# Fitting a minibinder to a FeoA-like domain

A methionine lies on one of the target's strands, in a site where leucines and an isoleucine mingle with an asparagine, lysines and glutamates. The target is a ferrous iron transporter FeoA-like domain-containing protein from Pleurocapsales, and its designed partner was an 89-residue minibinder. All structures and binding outcomes here were computed, and none was measured in an experiment.

Target sequence: MLVQTNIKELSMGSVATVVGFDKVYGGYIGKLLAKGLTPGTTFTVLNLTLPGSEIAIMLPEKIVKLSKPEVDALCIEEIKEEEV

Starting binder: DNPNRIPKLVTAFLLETEKDVEKAIKFARNLLKKAKDKKKYRVYVFEGDGDAYALIKTVPLTEILDALNEVKKGIKDKGLSFIVVIMKN

The two are predicted to dock like this:
């Protein structure tokens, strides 16, 4: 089961994993893969706004920015600590 | 401590000017005063051109001021851009 959320709904500092891509935005999948956003990749949402981007995210060895269609193409699952 | 704790974002700084760096230094001095367990922090330095940023070093919190001074020099001397990310485990 794909437990998906839109990356725009995440708060700053959220950690998430790439689970797949939305075929409606299939023209952007190659760009996302080239940026290192392969299924299983973990990233952190930053509290930054970079010029010409919707969002900035931190990968293990780089920071990338995502445009609006790239955000819409990306399917993610948020990683949360268990609340006890 | 919880060994499965997800690292938490403390903050990130986009550092394009010396003024940006001075603001980050002010934050860093305060964090150094307030942090109870400095070993739980990691500082990530990314270098870029305003578009793409690559990790160039990771330092412990105790070295954050040295790292920020190096960033300031890179901006002043080479016109580079940086993002510095502070994480707490």
């Amino acid at each position: 089961m794909l437990v998906q959320t839109n990356i725009k709904e995440l708060s700053m500092g959220s950690v998430a994993t790439v689970v797949g891509f939305d075929k409606v935005y299939g023209g952007y999948i190659g760009k996302l893969l080239a940026k290192g956003l392969t299924p299983g990749t973990t990233f952190t949402v930053l509290n930054l706004t970079l010029p010409g981007s919707e969002i900035a995210i931190m990968l293990p060895e780089k920071i990338v920015k995502l445009s609006k269609p790239e955000v819409d193409a990306l399917c993610i699952e948020e990683i949360k600590e268990e609340e006890v | 401590d919880n060994p499965n704790r997800i690292p938490k974002l403390v903050t990130a700084f986009l550092l394009e000017t010396e003024k940006d760096v001075e603001k980050a230094i002010k934050f860093a001095r305060n964090l150094l005063k307030k942090a109870k367990d400095k070993k739980k922090y990691r500082v990530y330095v990314f270098e870029g051109d305003g578009d793409a940023y690559a990790l160039i070093k990771t330092v412990p919190l105790t070295e954050i001021l040295d790292a920020l001074n190096e960033v300031k020099k890179g901006i002043k001397d080479k016109g580079l851009s940086f993002i510095v990310v502070i994480m707490k485990n």

Every substitution was made in the binder. Each mutant was built from and compared with the reference, the best design up to that point.

## The central strands and the binder's periphery

The first mutant combined A12E, F46W and L55Y, and its predicted binding fell sharply. In the reference, the binder's Ala12 had made a backbone hydrogen bond to the target's Asn47, Phe46 had rested on the target's Met58, Lys62 and Ile63, and Leu55 had paired with the target's Glu61. The mutant could not be placed reliably on the target. Larger side chains may have crowded the interface, but none could be blamed individually.

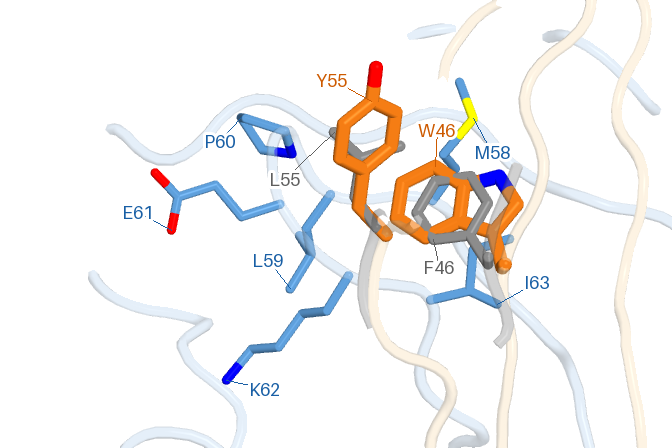
F46W and L55Y beside target residues Met58 to Ile63, with old side chains in gray, new ones in orange and the target's residues in blue. Throughout, dashed lines are the polar contacts of just the one model drawn; the text counts only contacts that most of the models share.

With D1G, the binder was predicted to bind more readily. Neither aspartate nor glycine at this loose end of the chain made lasting contact with the target, so the contacts did not explain the gain. This mutant became the reference.

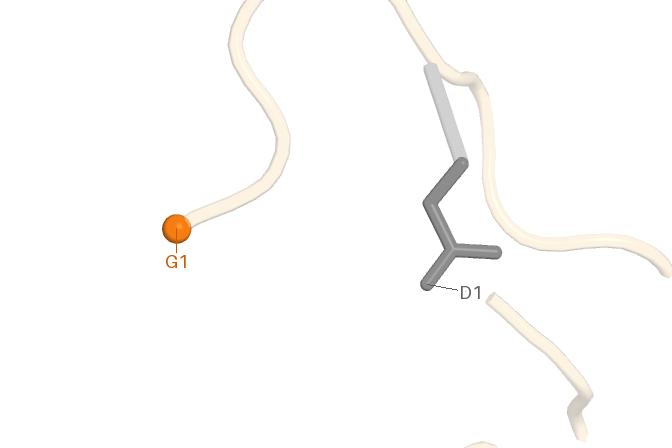
D1G, with the old binder laid onto the new pose and no target residue near enough to draw.

For R42Q, the prediction was flat. Position 42, on the binder's second strand, had no persistent partner on the target before or after, so its charge apparently mattered little. Arginine stayed.

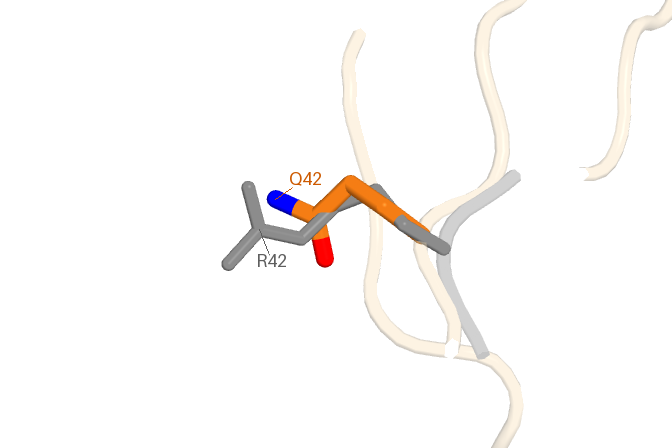
R42Q, with no target residue near enough to draw.

Carrying F46I, the binder was expected to attach far less firmly. Isoleucine still touched the target's Met58 and Ile63 but no longer reached Lys62. The binder's Tyr44 and Tyr53 picked up contacts, while its Val85 left Met58 and its Asp51 lost a salt bridge to the target's Lys65. A short, branched side chain probably could not cover this patch as the flat ring had, and phenylalanine was retained.

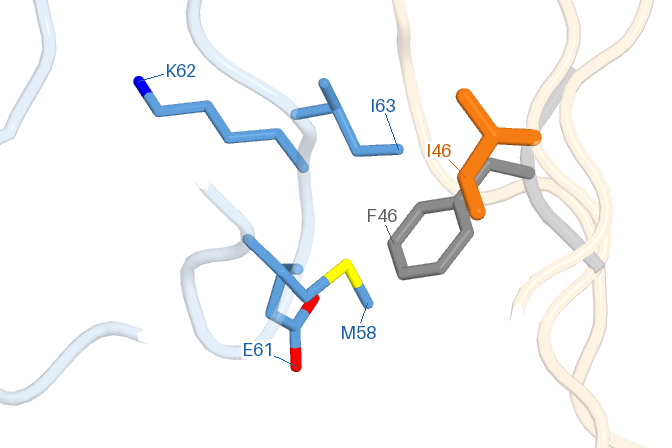
F46I with the target's Met58, Glu61, Lys62 and Ile63.

## Around the target's Asn47

The mutant with T11E, A12S and A52E looked like an improvement in the prediction. On the binder's first strand, Glu11 hydrogen-bonded to the target's Asn47 as threonine had, and Ser12 added a hydrogen bond to that residue while preserving alanine's contacts. On the third strand, Ala52 had only grazed the target's Ile63, whereas Glu52 formed a salt bridge with its Lys62 and lay against Val64. The new polar pairings plausibly helped, though their shares could not be separated. All three substitutions entered the reference.

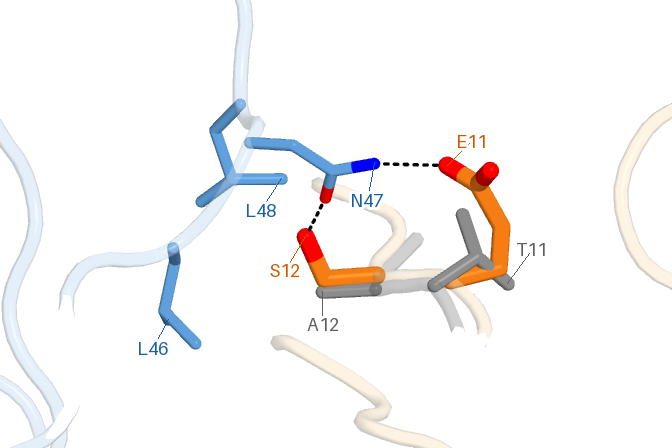
A12S and T11E with the target's Leu46, Asn47 and Leu48.

With S12H in place, computed binding fell. Histidine leaned on the target's Leu46, Asn47 and Leu48 and hydrogen-bonded to the Asn47 backbone, but the binder's Leu9 and Glu11 lost touch with Asn47, and its Val85 with Leu46. The ring seemed to make room at its neighbors' expense, so serine stayed.

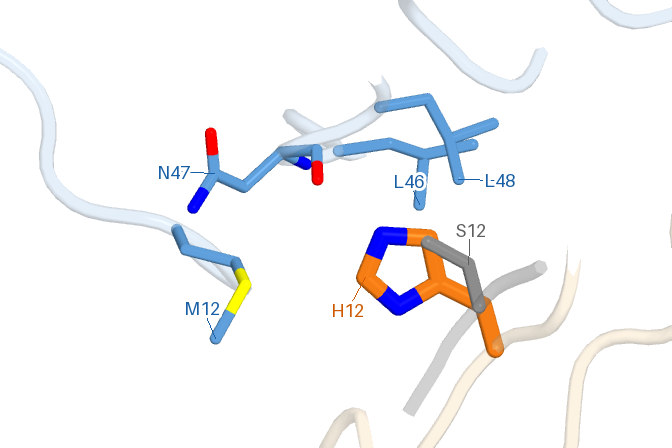
S12H with the target's Met12, Leu46, Asn47 and Leu48.

E11K also lowered predicted binding and was dropped. The hydrogen bond to the target's Asn47 vanished, and lysine found no steady replacement. Threonine and glutamate both offer an oxygen that can accept a hydrogen bond from an amide, which lysine's charged tip cannot do.

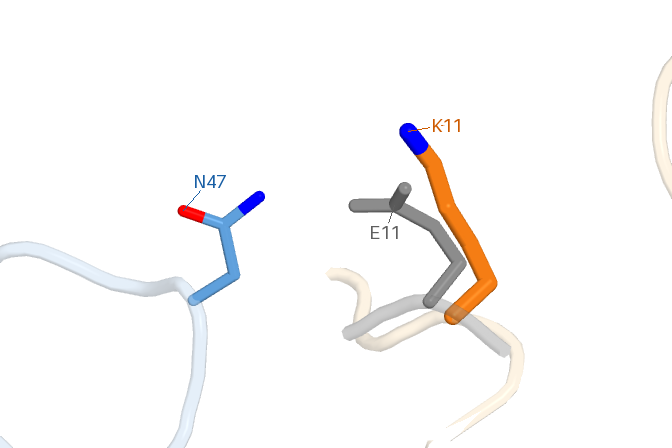
E11K with the target's Asn47.

## Across the binder's sheet and loops

Given R5T, Y53H and L55A, the binder was predicted to bind much less readily. Its Arg5 had formed a salt bridge with the target's Glu81, which threonine did not replace. His53 and Ala55 kept their backbone hydrogen bonds to the target's Ile63 and Glu61, but alanine lacked leucine's side-chain contact with Glu61. Backbone pairing alone apparently could not make up for the combined losses, and the mutant was set aside.

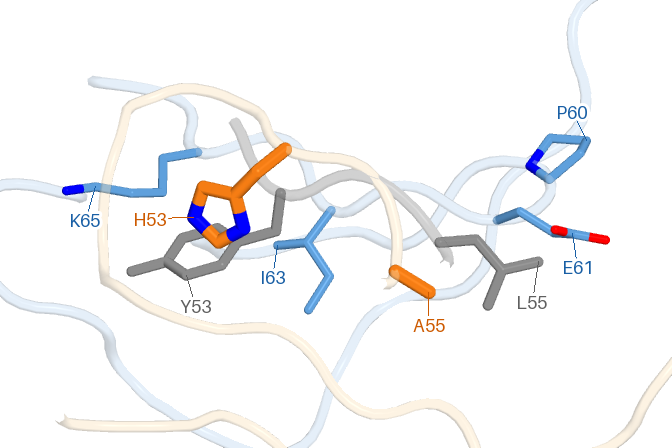
Y53H and L55A with the target's Pro60, Glu61, Ile63 and Lys65.

The call for F46M with L55Y was a steep drop in predicted binding. Tyr55 reproduced leucine's contacts with the target's Glu61. The binder's Met46, like isoleucine earlier, touched the target's Met58 and Ile63 but missed Lys62, and the binder's Met87 came away from Met58. The resemblance cast suspicion on the missing phenyl ring without clearing the tyrosine. Neither substitution was kept.

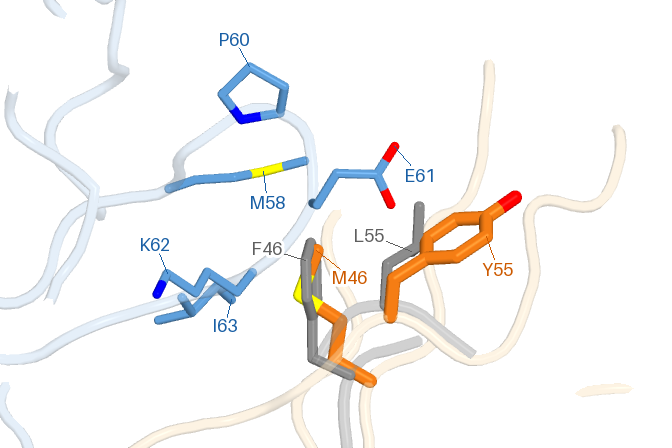
F46M and L55Y with the target's Met58 and Pro60 to Ile63.

Carrying F13Q, the binder was expected to hold about as firmly as before. Both side chains at this first-strand position merely brushed the target's Leu48, so the ring probably contributed little to the interface. The binder's Ser12 made extra contacts with the target's Leu46 and Asn47, but the reference stood.

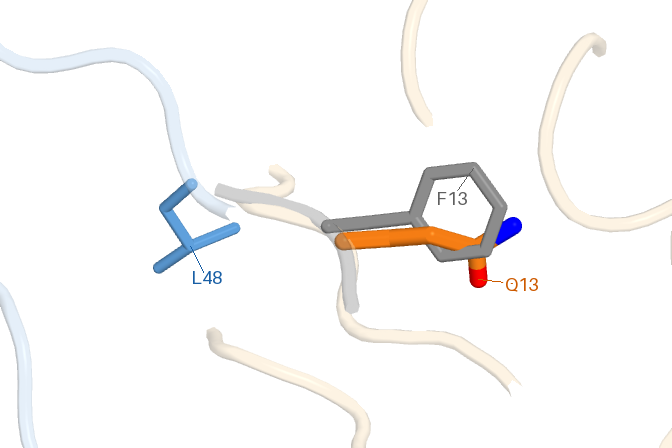
F13Q with the target's Leu48.

The L9W and I83A mutant looked like a step backward in the model and was discarded. Compared with leucine, the binder's Trp9 gained the target's Met12 but gave up Leu46. On the fifth strand, Ile83 had nestled against the target's Leu48 and Ile63, which alanine scarcely reached. The binder's Ser12 also lost its backbone hydrogen bond to the target's Asn47. Either substitution could have loosened the hydrophobic fit.

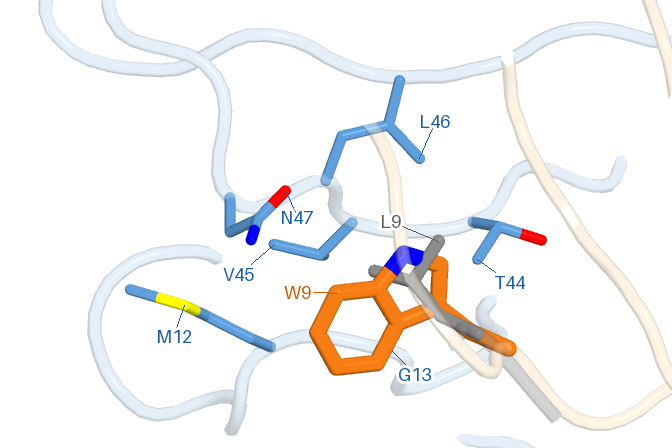
L9W with the target's Met12, Gly13 and Thr44 to Asn47.

With A54P and I83M in place, predicted binding rose, and both joined the reference. The binder's Pro54, like alanine, only skimmed the target's Glu61 and Lys62, while Met83 covered the target's Leu48 and Ile63 as isoleucine had. The visible gain lay elsewhere, in a salt bridge from the binder's Asp51 to the target's helical Lys35. Proline's rigidity or methionine's flexibility may have adjusted the fit, but neither was tested alone.

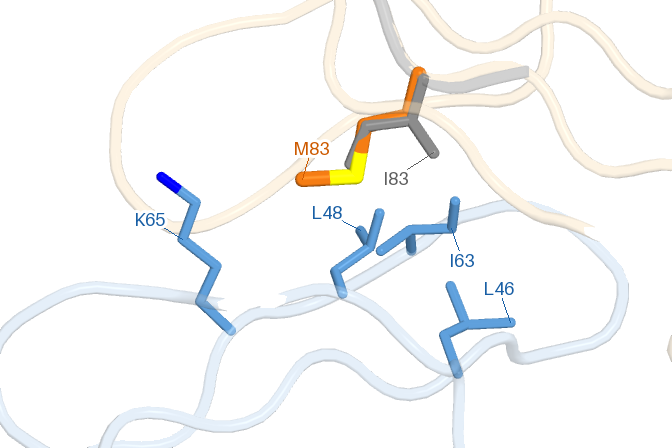
I83M with the target's Leu46, Leu48, Ile63 and Lys65.

For N2E, F46L and L55A together, predicted binding went down, and the reference was unchanged. The binder's position 2 stayed clear of the target. Leu46 kept phenylalanine's partners, including the target's Lys62, so reaching that lysine did not guarantee a good result. Ala55 again lost side-chain contact with the target's Glu61, and the binder's Val85 left the target's Met58. Thinner packing at either position could have been responsible.

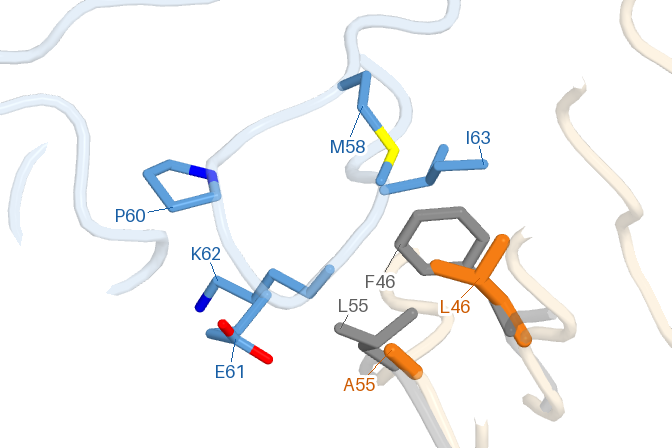
F46L and L55A with the target's Met58 and Pro60 to Ile63.

## The edge along the target's Glu61 to Lys65

With Y53K, the binder was predicted to bind less readily. Its backbone hydrogen bond to the target's Ile63 survived, yet the binder's Leu9, Glu11 and Ser12 each lost an interaction with the target's Asn47. Tyrosine, which was retained, may have steadied the overall pose, though the local contacts did not show how.

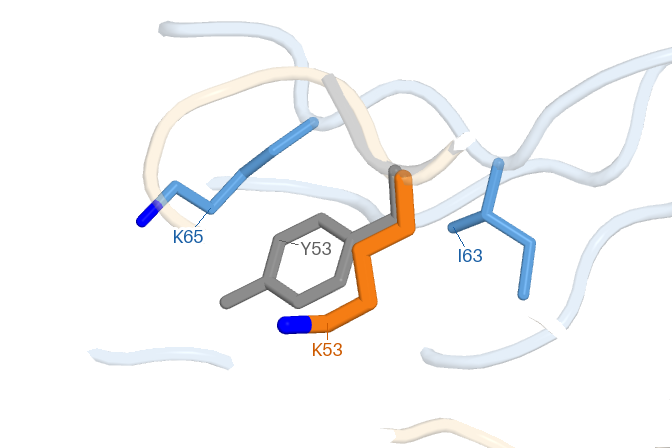
Y53K with the target's Ile63 and Lys65.

For L55K, the computed outcome was flat. In this binder loop, lysine preserved leucine's contacts with the target's Glu61, added a salt bridge to it and hydrogen-bonded to the backbone of the target's Pro60. Such bonds may barely repay the cost of shedding water and fixing a flexible chain. Leucine stayed.

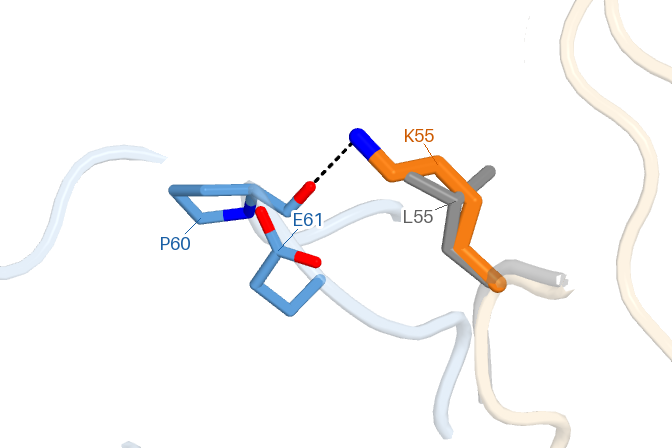
L55K with the target's Pro60 and Glu61.

Carrying P3Q and D51Q, the binder was expected to attach less firmly, and neither was adopted. The binder's position 3 made no lasting target contact in either form. Gln51 kept the backbone pairing with the target's Lys65 and removed a like-charge encounter with its Glu54, but lost the salt bridge and packing with its Lys35. That loss was the likelier cause, although P3Q could not be excluded.

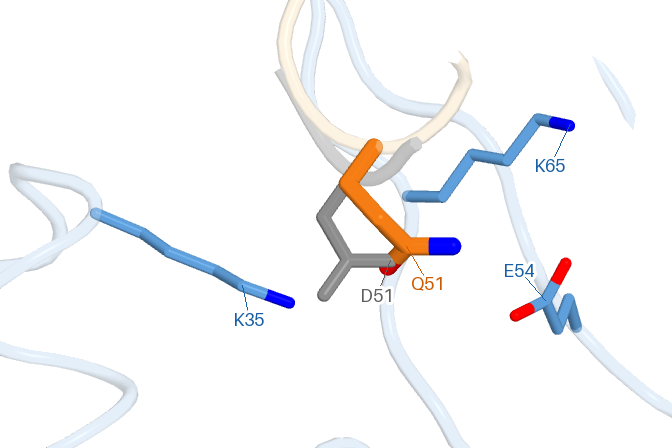
D51Q with the target's Lys35, Glu54 and Lys65.

## What this target wants

The best design carried D1G, T11E, A12S, A52E, A54P and I83M. Its interface was modelled with confidence, and its predicted binding was far better than that of the starting binder.

Final binder: GNPNRIPKLVESFLLETEKDVEKAIKFARNLLKKAKDKKKYRVYVFEGDGDEYPLIKTVPLTEILDALNEVKKGIKDKGLSFMVVIMKN

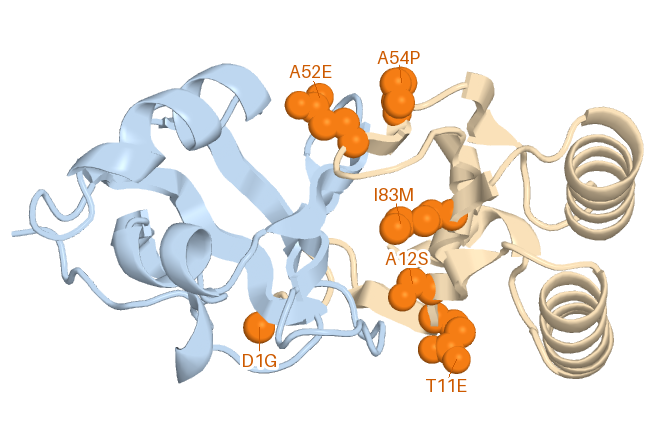
The final complex, with the target in pale blue, the binder in pale orange and side chains that differ from the start as orange spheres.

The predictions favored a hydrophobic center, with the binder's Phe46 over the target's Met58, Lys62 and Ile63. Around it, the binder's Leu9, Met83, Val85 and Met87 covered the target's Leu46, Leu48, Ile63 and Met58, while the binder's Ile6 reached the target's Val15 and Ile79 to Glu81.

Facing the target's Asn47, they favored a hydrogen-bond acceptor at binder position 11 and a small residue such as serine at 12. Along the paired backbone edge, the preferred designs had acidic side chains at binder positions 51 and 52 for the target's Lys35 and Lys62, tyrosine at 53, and leucine or lysine at 55.

The predictions argued against replacing the binder's Phe46, adding bulk at 12, or placing lysine at 11 or 53. Alanine at 55 or 83 was also suspect, though it was only tested alongside other substitutions.